# Mutating a nanobody against Secreted protein

Target, Secreted protein (possibly one domain of it): MDLGSVIIAVAGVAGTLGGTFLTQRASERARRREIALLRDQEEGRENLLLRRTCYVEFNRAARQFTTALNKHLHVMRERAVEESDVEALEQAKADHRDRHSEAQMIAPDAVLARMSRVNRALSGVYGQVKRLERGAPEPGETTATAARDQAEIWNLLQAMRAAMRHDLGVTPEAPRPIAAPEPTAAPRPVETPEPIAAPARIPAAEPIAAAEPDGRPERRL

Starting nanobody, numbered sequentially along its chain: QVQLVESGGGMVQPGGSLRLSCAASGFKFRYSPMSWVRRAPGKGPEWVSTIGTDGSTTYYADSVKGRFTISRDNAKNTLYLQMNSLKPEDTALYYCARVKFFDGTSLTYDHWGQGTQVTVSS

In silico complex, binder last:
């Protein structure tokens, strides 16, 4: 075998091996790209399902807390509050706070803004309800002011649901923008509590009920 | 059955002190705001003081402010009224009352004690 024949044979084998190698590498890259695309599609679907579940649970918890606040207002007007009433309201509050905390990890900013507005309104009504329950209302707080503010939450829930539906792709039109932010005081820095120097309000003198509550008539002079 | 039993009344000279107590039973005391109401001879009921459920928020009629102190012990189911610098016009039958409804401007009550007499005279 002369040198020319060996060179030709080696060159032929090298060319064939090089071509096969390049074809195998190109085929592997194409397959890796396809697998990555399929994985990205599945991750996108999983993320949408996570947001859907989050929105459903937040809406349920917010509706239940709104309803629990209204029920508590009715109880306070009809009878003395009992431990079971307090527990029911606290459970609804705790469940809503848990769903809000979960949503903060998942929801996009546009939906979070609506959720935060709902949460702030719920917290405000809850504060009024608890102060009324404790016999420590702030000036101007009544069961009527709490009920009015509680009723407004349904409108905030509607706006929130519109934003959720848009994010999930159920509606093609974006929800109406949130109105220009009202001037809100930043949360006040922690202040030393002041001693109560005077009552926030002085209740009007009320007549004693005509009869003793235990059913024994009270004789008047 | 809701029961409110006042005690600690008596006769005292002007400038003296008394401490009234109200023992509560038959309900969850810690969930109810409480009031003291008094009825002087020949007069209608006069609101004296109200305390919130945790004892931290208190309200007083102008006629008693600075002289009377309302307090509560939720562990003992007991309401108190410390009355200092007593005047003859404080002479009244003092009632412990359970607040049914307090909306910041109106107080209503659903249960009363029998009252304890406070008499301030020379």
């Amino acid at each position: 075998m002369d040198l020319g024949s060996v060179i030709i044979a080696v060159a032929g084998v090298a060319g064939t091996l090089g071509g096969t190698f390049l074809t195998q590498r190109a085929s592997e890259r194409a397959r890796r790209r396809e697998i990555a695309l399929l994985r990205d599609q599945e991750e996108g679907r999983e993320n949408l399902l996570l947001r859907r579940t989050c929105y459903v649970e937040f809406n349920r918890a917010a509706r239940q807390f709104t309803t629990a606040l209204n029920k508590h207002l009715h109880v306070m007007r009809e009878r003395a509050v009992e431990e079971s009433d307090v527990e029911a309201l606290e459970q609804a509050k705790a469940d809503h706070r848990d769903r809000h905390s979960e949503a903060q990890m998942i929801a996009p900013d546009a939906v979070l803004a609506r959720m935060s507005r709902v949460n702030r309104a719920l917290s405000g009504v809850y504060g009024q309800v608890k102060r009324l329950e404790r016999g420590a209302p702030e000036p101007g707080e009544t069961t009527a002011t709490a009920a009015r503010d509680q009723a407004e939450i349904w409108n905030l829930l509607q706006a929130m649901r519109a934003a959720m539906r848009h994010d999930l792709g159920v509606t093609p039109e974006a929800p109406r923008p949130i109105a220009a932010p009202e001037p809100t005081a930043a949360p006040r820095p922690v202040e030393t509590p002041e001693p109560i120097a005077a009552p926030a309000r002085i209740p009007a003198a009320e007549p004693i009920a005509a009869a003793e509550p235990d059913g024994r008539p009270e004789r008047r002079l | 059955q809701v029961q409110l039993v006042e005690s600690g009344g008596g006769m005292v000279q002007p400038g003296g002190s008394l401490r009234l107590s109200c023992a509560a039973s038959g309900f969850k005391f810690r969930y109810s705001p409480m009031s003291w109401v008094r009825r002087a001879p020949g007069k209608g009921p006069e609101w004296v003081s109200t305390i919130g459920t945790d004892g931290s928020t208190t309200y007083y009629a102008d006629s008693v402010k600075g002289r009377f102190t309302i307090s509560r012990d939720n562990a003992k189911n007991t309401l108190y009224l410390q009355m200092n610098s007593l005047k003859p016009e404080d002479t009244a039958l003092y009632y412990c009352a359970r607040v049914k409804f307090f909306d910041g401007t109106s107080l209503t009550y659903d249960h009363w004690g029998q009252g304890t007499q406070v008499t301030v005279s020379s």

All structures and binding outcomes here come from computation, not from experiment.

## Candidate 1: T105M

Q: T105, in the binder's CDR3 loop, only grazes target R201 and P203. Gain, loss or no change from T105M?

A: A predicted gain, and this becomes the baseline. The binder shifts and M105 rests against target T142, perhaps helped by its longer reach. Binder Y59 and D103 gain hydrogen bonds to the target backbone at P137 and T143, respectively, while framework P45 replaces W47 against target I202.

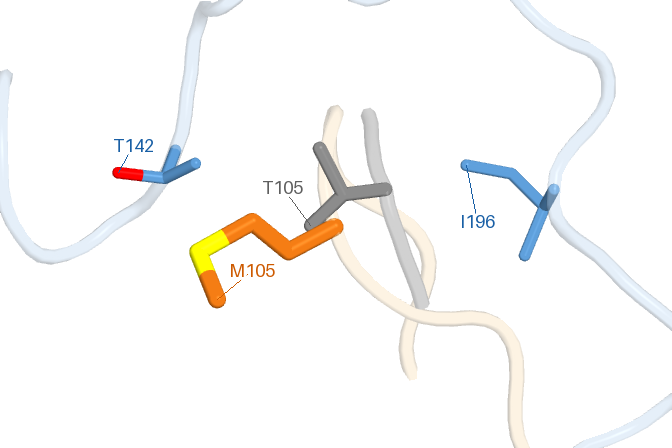
T105M with target T142 and I196, the old binder overlaid on the new pose; the old side chain is gray, the new one orange and target residues blue. These views use one predicted model apiece and draw its polar contacts as dashes; the text follows the consensus of the predictions, so the two can differ.

## Candidate 2: L107I

Q: CDR3 residue L107 lies against target I196. Is the L107I variant predicted to hold on more tightly?

A: Seemingly not; its grip loosens. I107 finds no lasting partner, the pose moves, and framework P45 and W112 leave target I202. Isoleucine branches closer to the backbone than leucine, which may fit this version of the loop poorly.

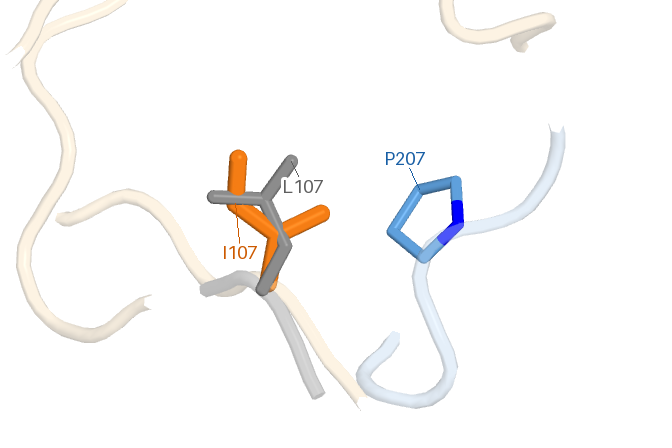
L107I with target P207, the old binder overlaid on the new pose.

## Candidate 3: K100R, D103E, G104S

Q: In CDR3, K100 brushes target M76 through R79, D103 touches target T142 and hydrogen-bonds to the T143 backbone, and G104 shares a backbone hydrogen bond with target E141. Is K100R with D103E and G104S an improvement or a regression?

A: A large predicted regression. In a shifted pose, R100 contacts target R79 and E103 forms a salt bridge with target R77. However, S104 only skims target T142, and binder M105 leaves it. The new charge pair may not repay the lost backbone bonds, though no mutation is isolated.

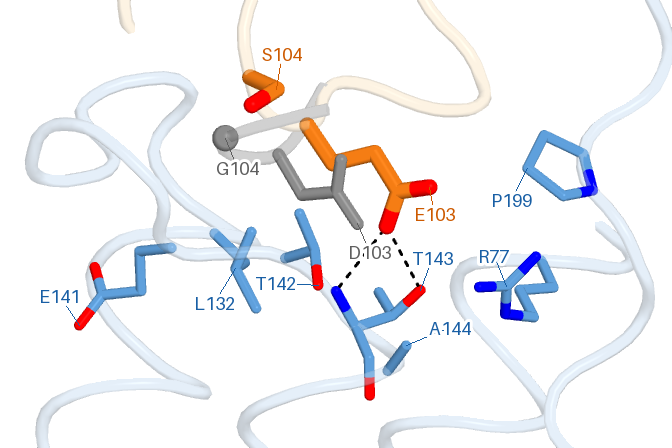
D103E and G104S among target residues including R77, E141, T142 and T143.

## Candidate 4: M105P, S106V, L107I

Q: Binder M105 touches target T142, while S106 grazes target I196 and L107 rests on it. Tighter or looser binding after M105P, S106V and L107I?

A: Much looser, as modelled. P105 settles on target P199, and neither V106 nor I107 keeps a partner. Binder Y59 and G104 lose their bonds to the target backbone, possibly because proline restricts the loop's shape and displaces the binder.

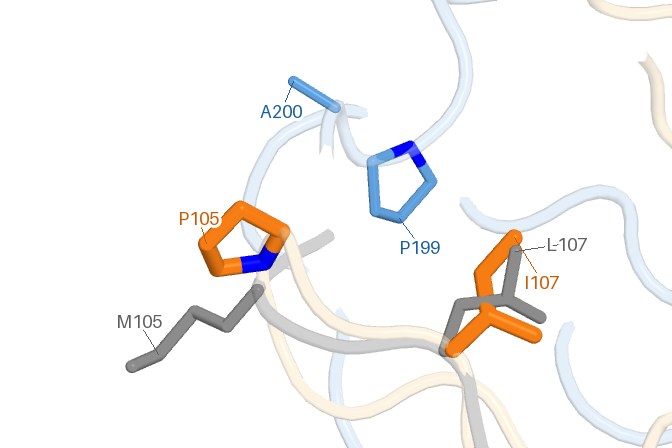
M105P and L107I with target P199 and A200, the old binder overlaid on the new pose.

## Candidate 5: T57D, M105Y

Q: T57 in CDR2 contacts target A136, and M105 in CDR3 contacts target T142. How would T57D with M105Y change the binder's engagement?

A: It greatly weakens predicted engagement. No reliable pose emerges, so contacts cannot explain why. A charge beside nonpolar A136 could be costly, as could tyrosine's bulk.

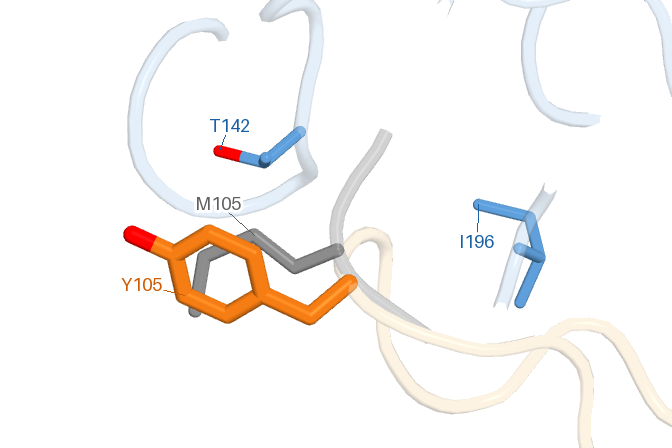
M105Y with target T142 and I196, the variant overlaid on the earlier pose.

## Candidate 6: F101I, D103S

Q: In CDR3, F101 leans on target R77 and T143, while D103 touches target T142 and bonds to the T143 backbone. Is it correct to say that F101I with D103S outperforms the baseline?

A: No; it is predicted to underperform by a wide margin, and its placement is uncertain. Serine may be too short to replace aspartate's hydrogen bond, but the two mutations are not separated.

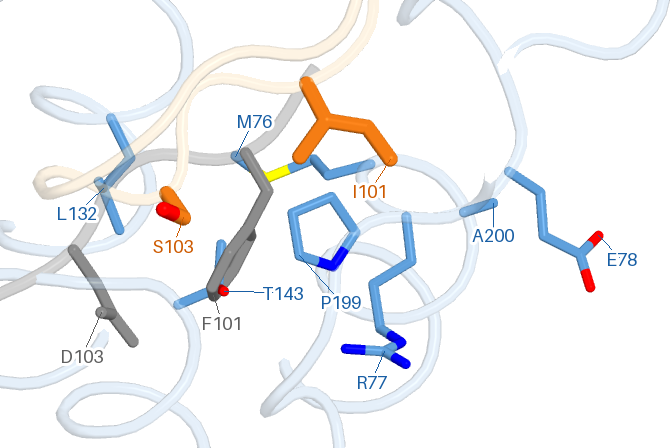
F101I and D103S among target residues including M76, R77 and T143.

## Candidate 7: T57Y, Y59S, L107Y

Q: Binder T57 touches target A136, and L107 touches target I196. Y59 in CDR2 contacts target A136 and P193 and bonds to the P137 backbone. Gain, loss or no change from T57Y, Y59S and L107Y?

A: A large predicted loss, with no dependable pose. Serine lacks the reach of Y59, and either new tyrosine might crowd the interface.

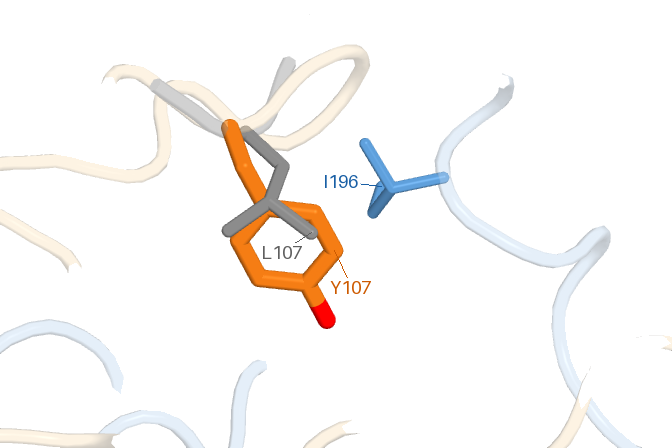
L107Y with target I196, the variant overlaid on the earlier pose.

## Candidate 8: M105P

Q: Binder M105 lies against target T142. Is the variant with M105P alone expected to hold on more tightly?

A: Seemingly not; its grip loosens. The binder moves, leaving P105 only brushing target A197 and A198. Binder D103 gains a hydrogen bond to target T143, but Y59 and G104 lose their bonds to the target backbone. Candidate 4 loses the same bonds, suggesting that proline is enough to disturb them.

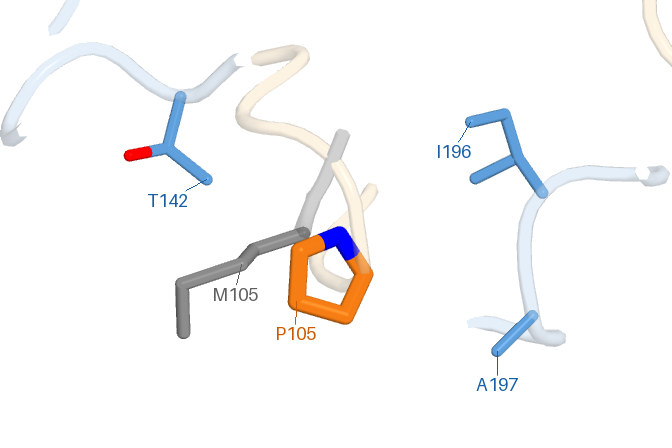
M105P with target T142, I196 and A197.

## Candidate 9: F102I

Q: The ring of F102 in CDR3 sits against target G135, P137 and I196. Is F102I an improvement or a regression over the baseline?

A: A large regression in computed binding, with no trustworthy pose. The flat ring seems important while the rest of this loop stays unchanged.

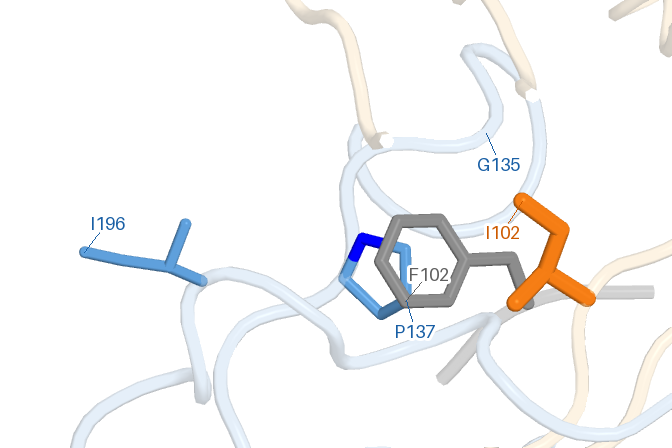
F102I with target G135, P137 and I196.

## Candidate 10: Y59F, L107V, Y109A

Q: Binder Y59 contacts target A136 and P193 and bonds to the P137 backbone. In CDR3, L107 touches target I196 and Y109 touches target P199. Tighter or looser binding after Y59F, L107V and Y109A?

A: Far looser, by prediction, and the pose is unresolved. Y59F removes a hydrogen-bonding hydroxyl and the other mutations trim nonpolar surface, so any of them could contribute.

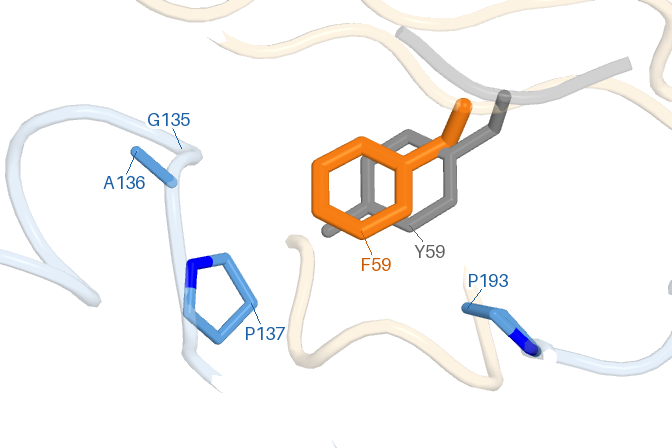
Y59F with target G135, A136, P137 and P193.

## Candidate 11: F101I, F102I, S106V

Q: Binder F101 contacts target R77 and T143, F102 contacts target G135, P137 and I196, and S106 skims I196. How would F101I, F102I and S106V together change engagement?

A: They strengthen predicted engagement and join M105 in the new baseline. In a shifted pose, I101 meets target M76, I102 keeps target G135 and P137, and V106 has no stable partner. Binder K100 gains a hydrogen bond to the target's R77 backbone, D103 gains one to target T143, and Y59 moves its backbone bond from target P137 to G135. Binder G104 and M105 release target E141 and T142.

F102I loses alone, and F101I loses alongside D103S, so this combination probably works by reseating the loop as a whole.

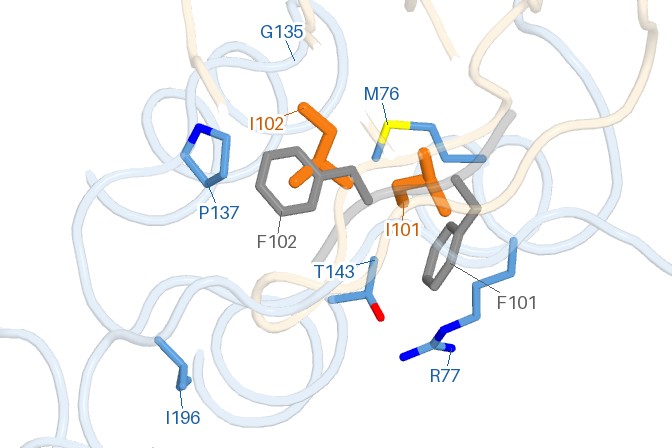
F101I and F102I among target residues including M76, R77, G135 and P137.

## Candidate 12: G52W, Y109L

Q: G52 in CDR2 lightly touches target R134 and G135, and binder Y109 now rests on target R201 and I202. Is it correct to say that G52W with Y109L outperforms the baseline?

A: No; its modelled binding falls far short, with no credible pose. Tryptophan may not fit where glycine approaches the target, although losing the Y109 ring could also matter.

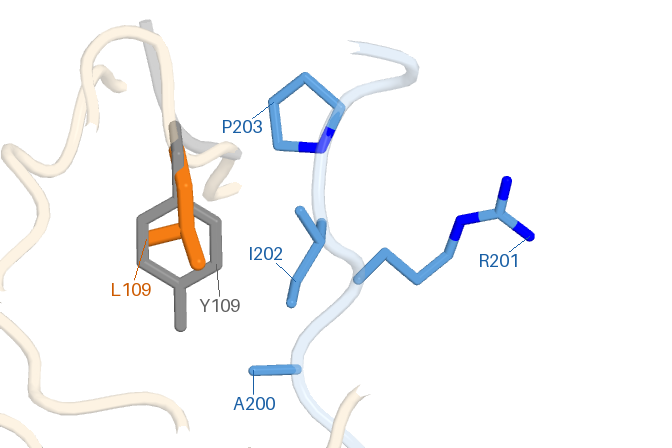
Y109L with target A200, R201, I202 and P203, the variant overlaid on the earlier pose.

## Candidate 13: G52R, T53Y

Q: Binder G52 grazes target R134 and G135, while neighbouring T53 lies against R134 and shares a backbone hydrogen bond with it. Gain, loss or no change from G52R with T53Y?

A: A large predicted loss, and the binder cannot be placed reliably. Bulkier side chains may push the paired backbones apart, and R52 would bring positive charge near target R134.

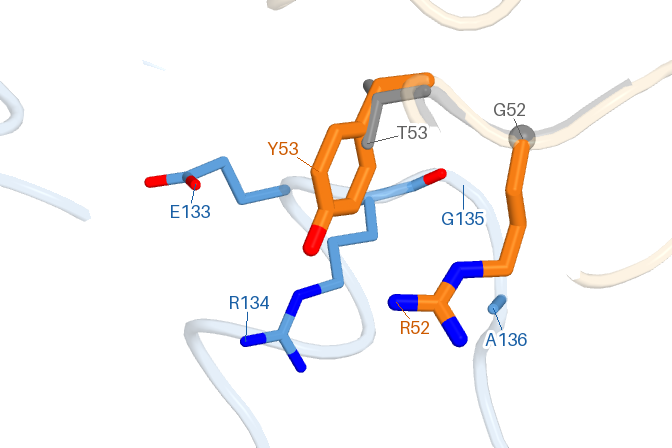
G52R and T53Y with target E133, R134, G135 and A136, the variant overlaid on the earlier pose.

## Candidate 14: M105G, L107I

Q: Binder M105 now only brushes target A198, and L107 rests on target A200. Is the variant with M105G and L107I predicted to hold on more tightly?

A: Seemingly yes, and both mutations are kept. Neither new residue touches the target consistently. As the pose shifts, framework W112 gains contact with target I208 and binder D103 leaves target T142. These contacts do not fully explain the gain. Glycine's flexibility, or the loop inherited from candidate 11, may accommodate the isoleucine that is unfavorable in candidate 2.

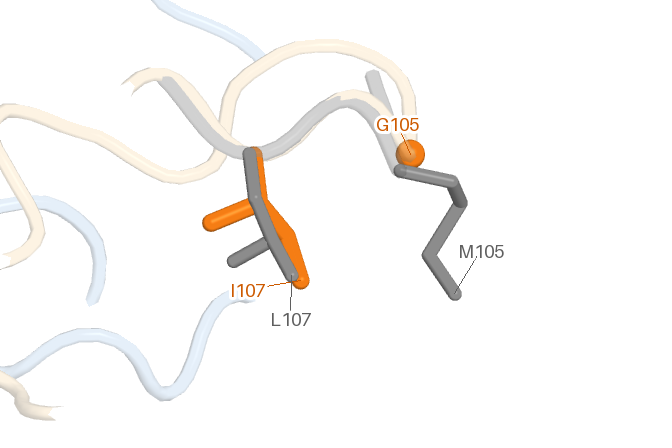
M105G and L107I, the old binder overlaid on the new pose, with no target residue near enough to draw.

## The final design and the target's preferences

Candidate 14 is the best overall, with far better predicted binding than the start and a confidently modelled interface. It carries F101I, F102I, T105G, S106V and L107I.

Final sequence: QVQLVESGGGMVQPGGSLRLSCAASGFKFRYSPMSWVRRAPGKGPEWVSTIGTDGSTTYYADSVKGRFTISRDNAKNTLYLQMNSLKPEDTALYYCARVKIIDGGVITYDHWGQGTQVTVSS

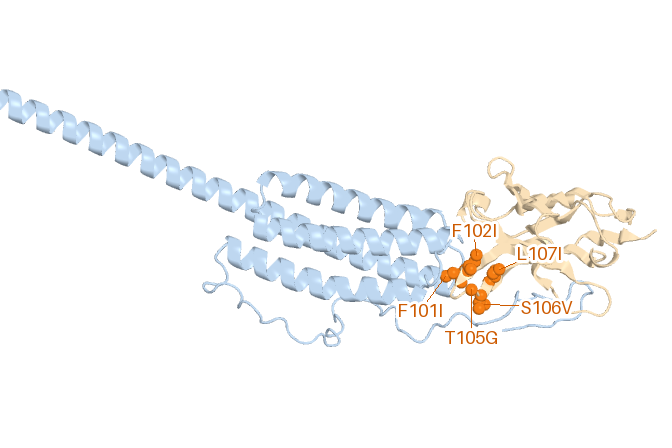
The whole final complex, with the target pale blue, the binder pale orange and side chains that differ from the start as orange spheres.

In CDR1, K28 forms a salt bridge with target E83, Y31 lies against helical target residues E83 and V86, and P33 meets target G135. Framework W112 covers target P207 through A209. No candidate tests these positions.

In CDR2, the predictions favor keeping small G52, T53 and T57 beside target R134 through A136, with a tyrosine at 59 to hydrogen-bond to the target backbone. In CDR3, they favor K100 bonding to the target's R77 backbone, nonpolar isoleucines at 101 and 102 against target M76 and G135, and D103 bonding to target T143. Binder positions 105 to 107 seem to contribute through loop shape.

The predictions disfavor proline at 105, and F102I or L107I made alone. They also argue against adding bulk or charge at 52, 53 or 57 and against replacing Y59, D103 or Y109, although those mutations appear only in combinations.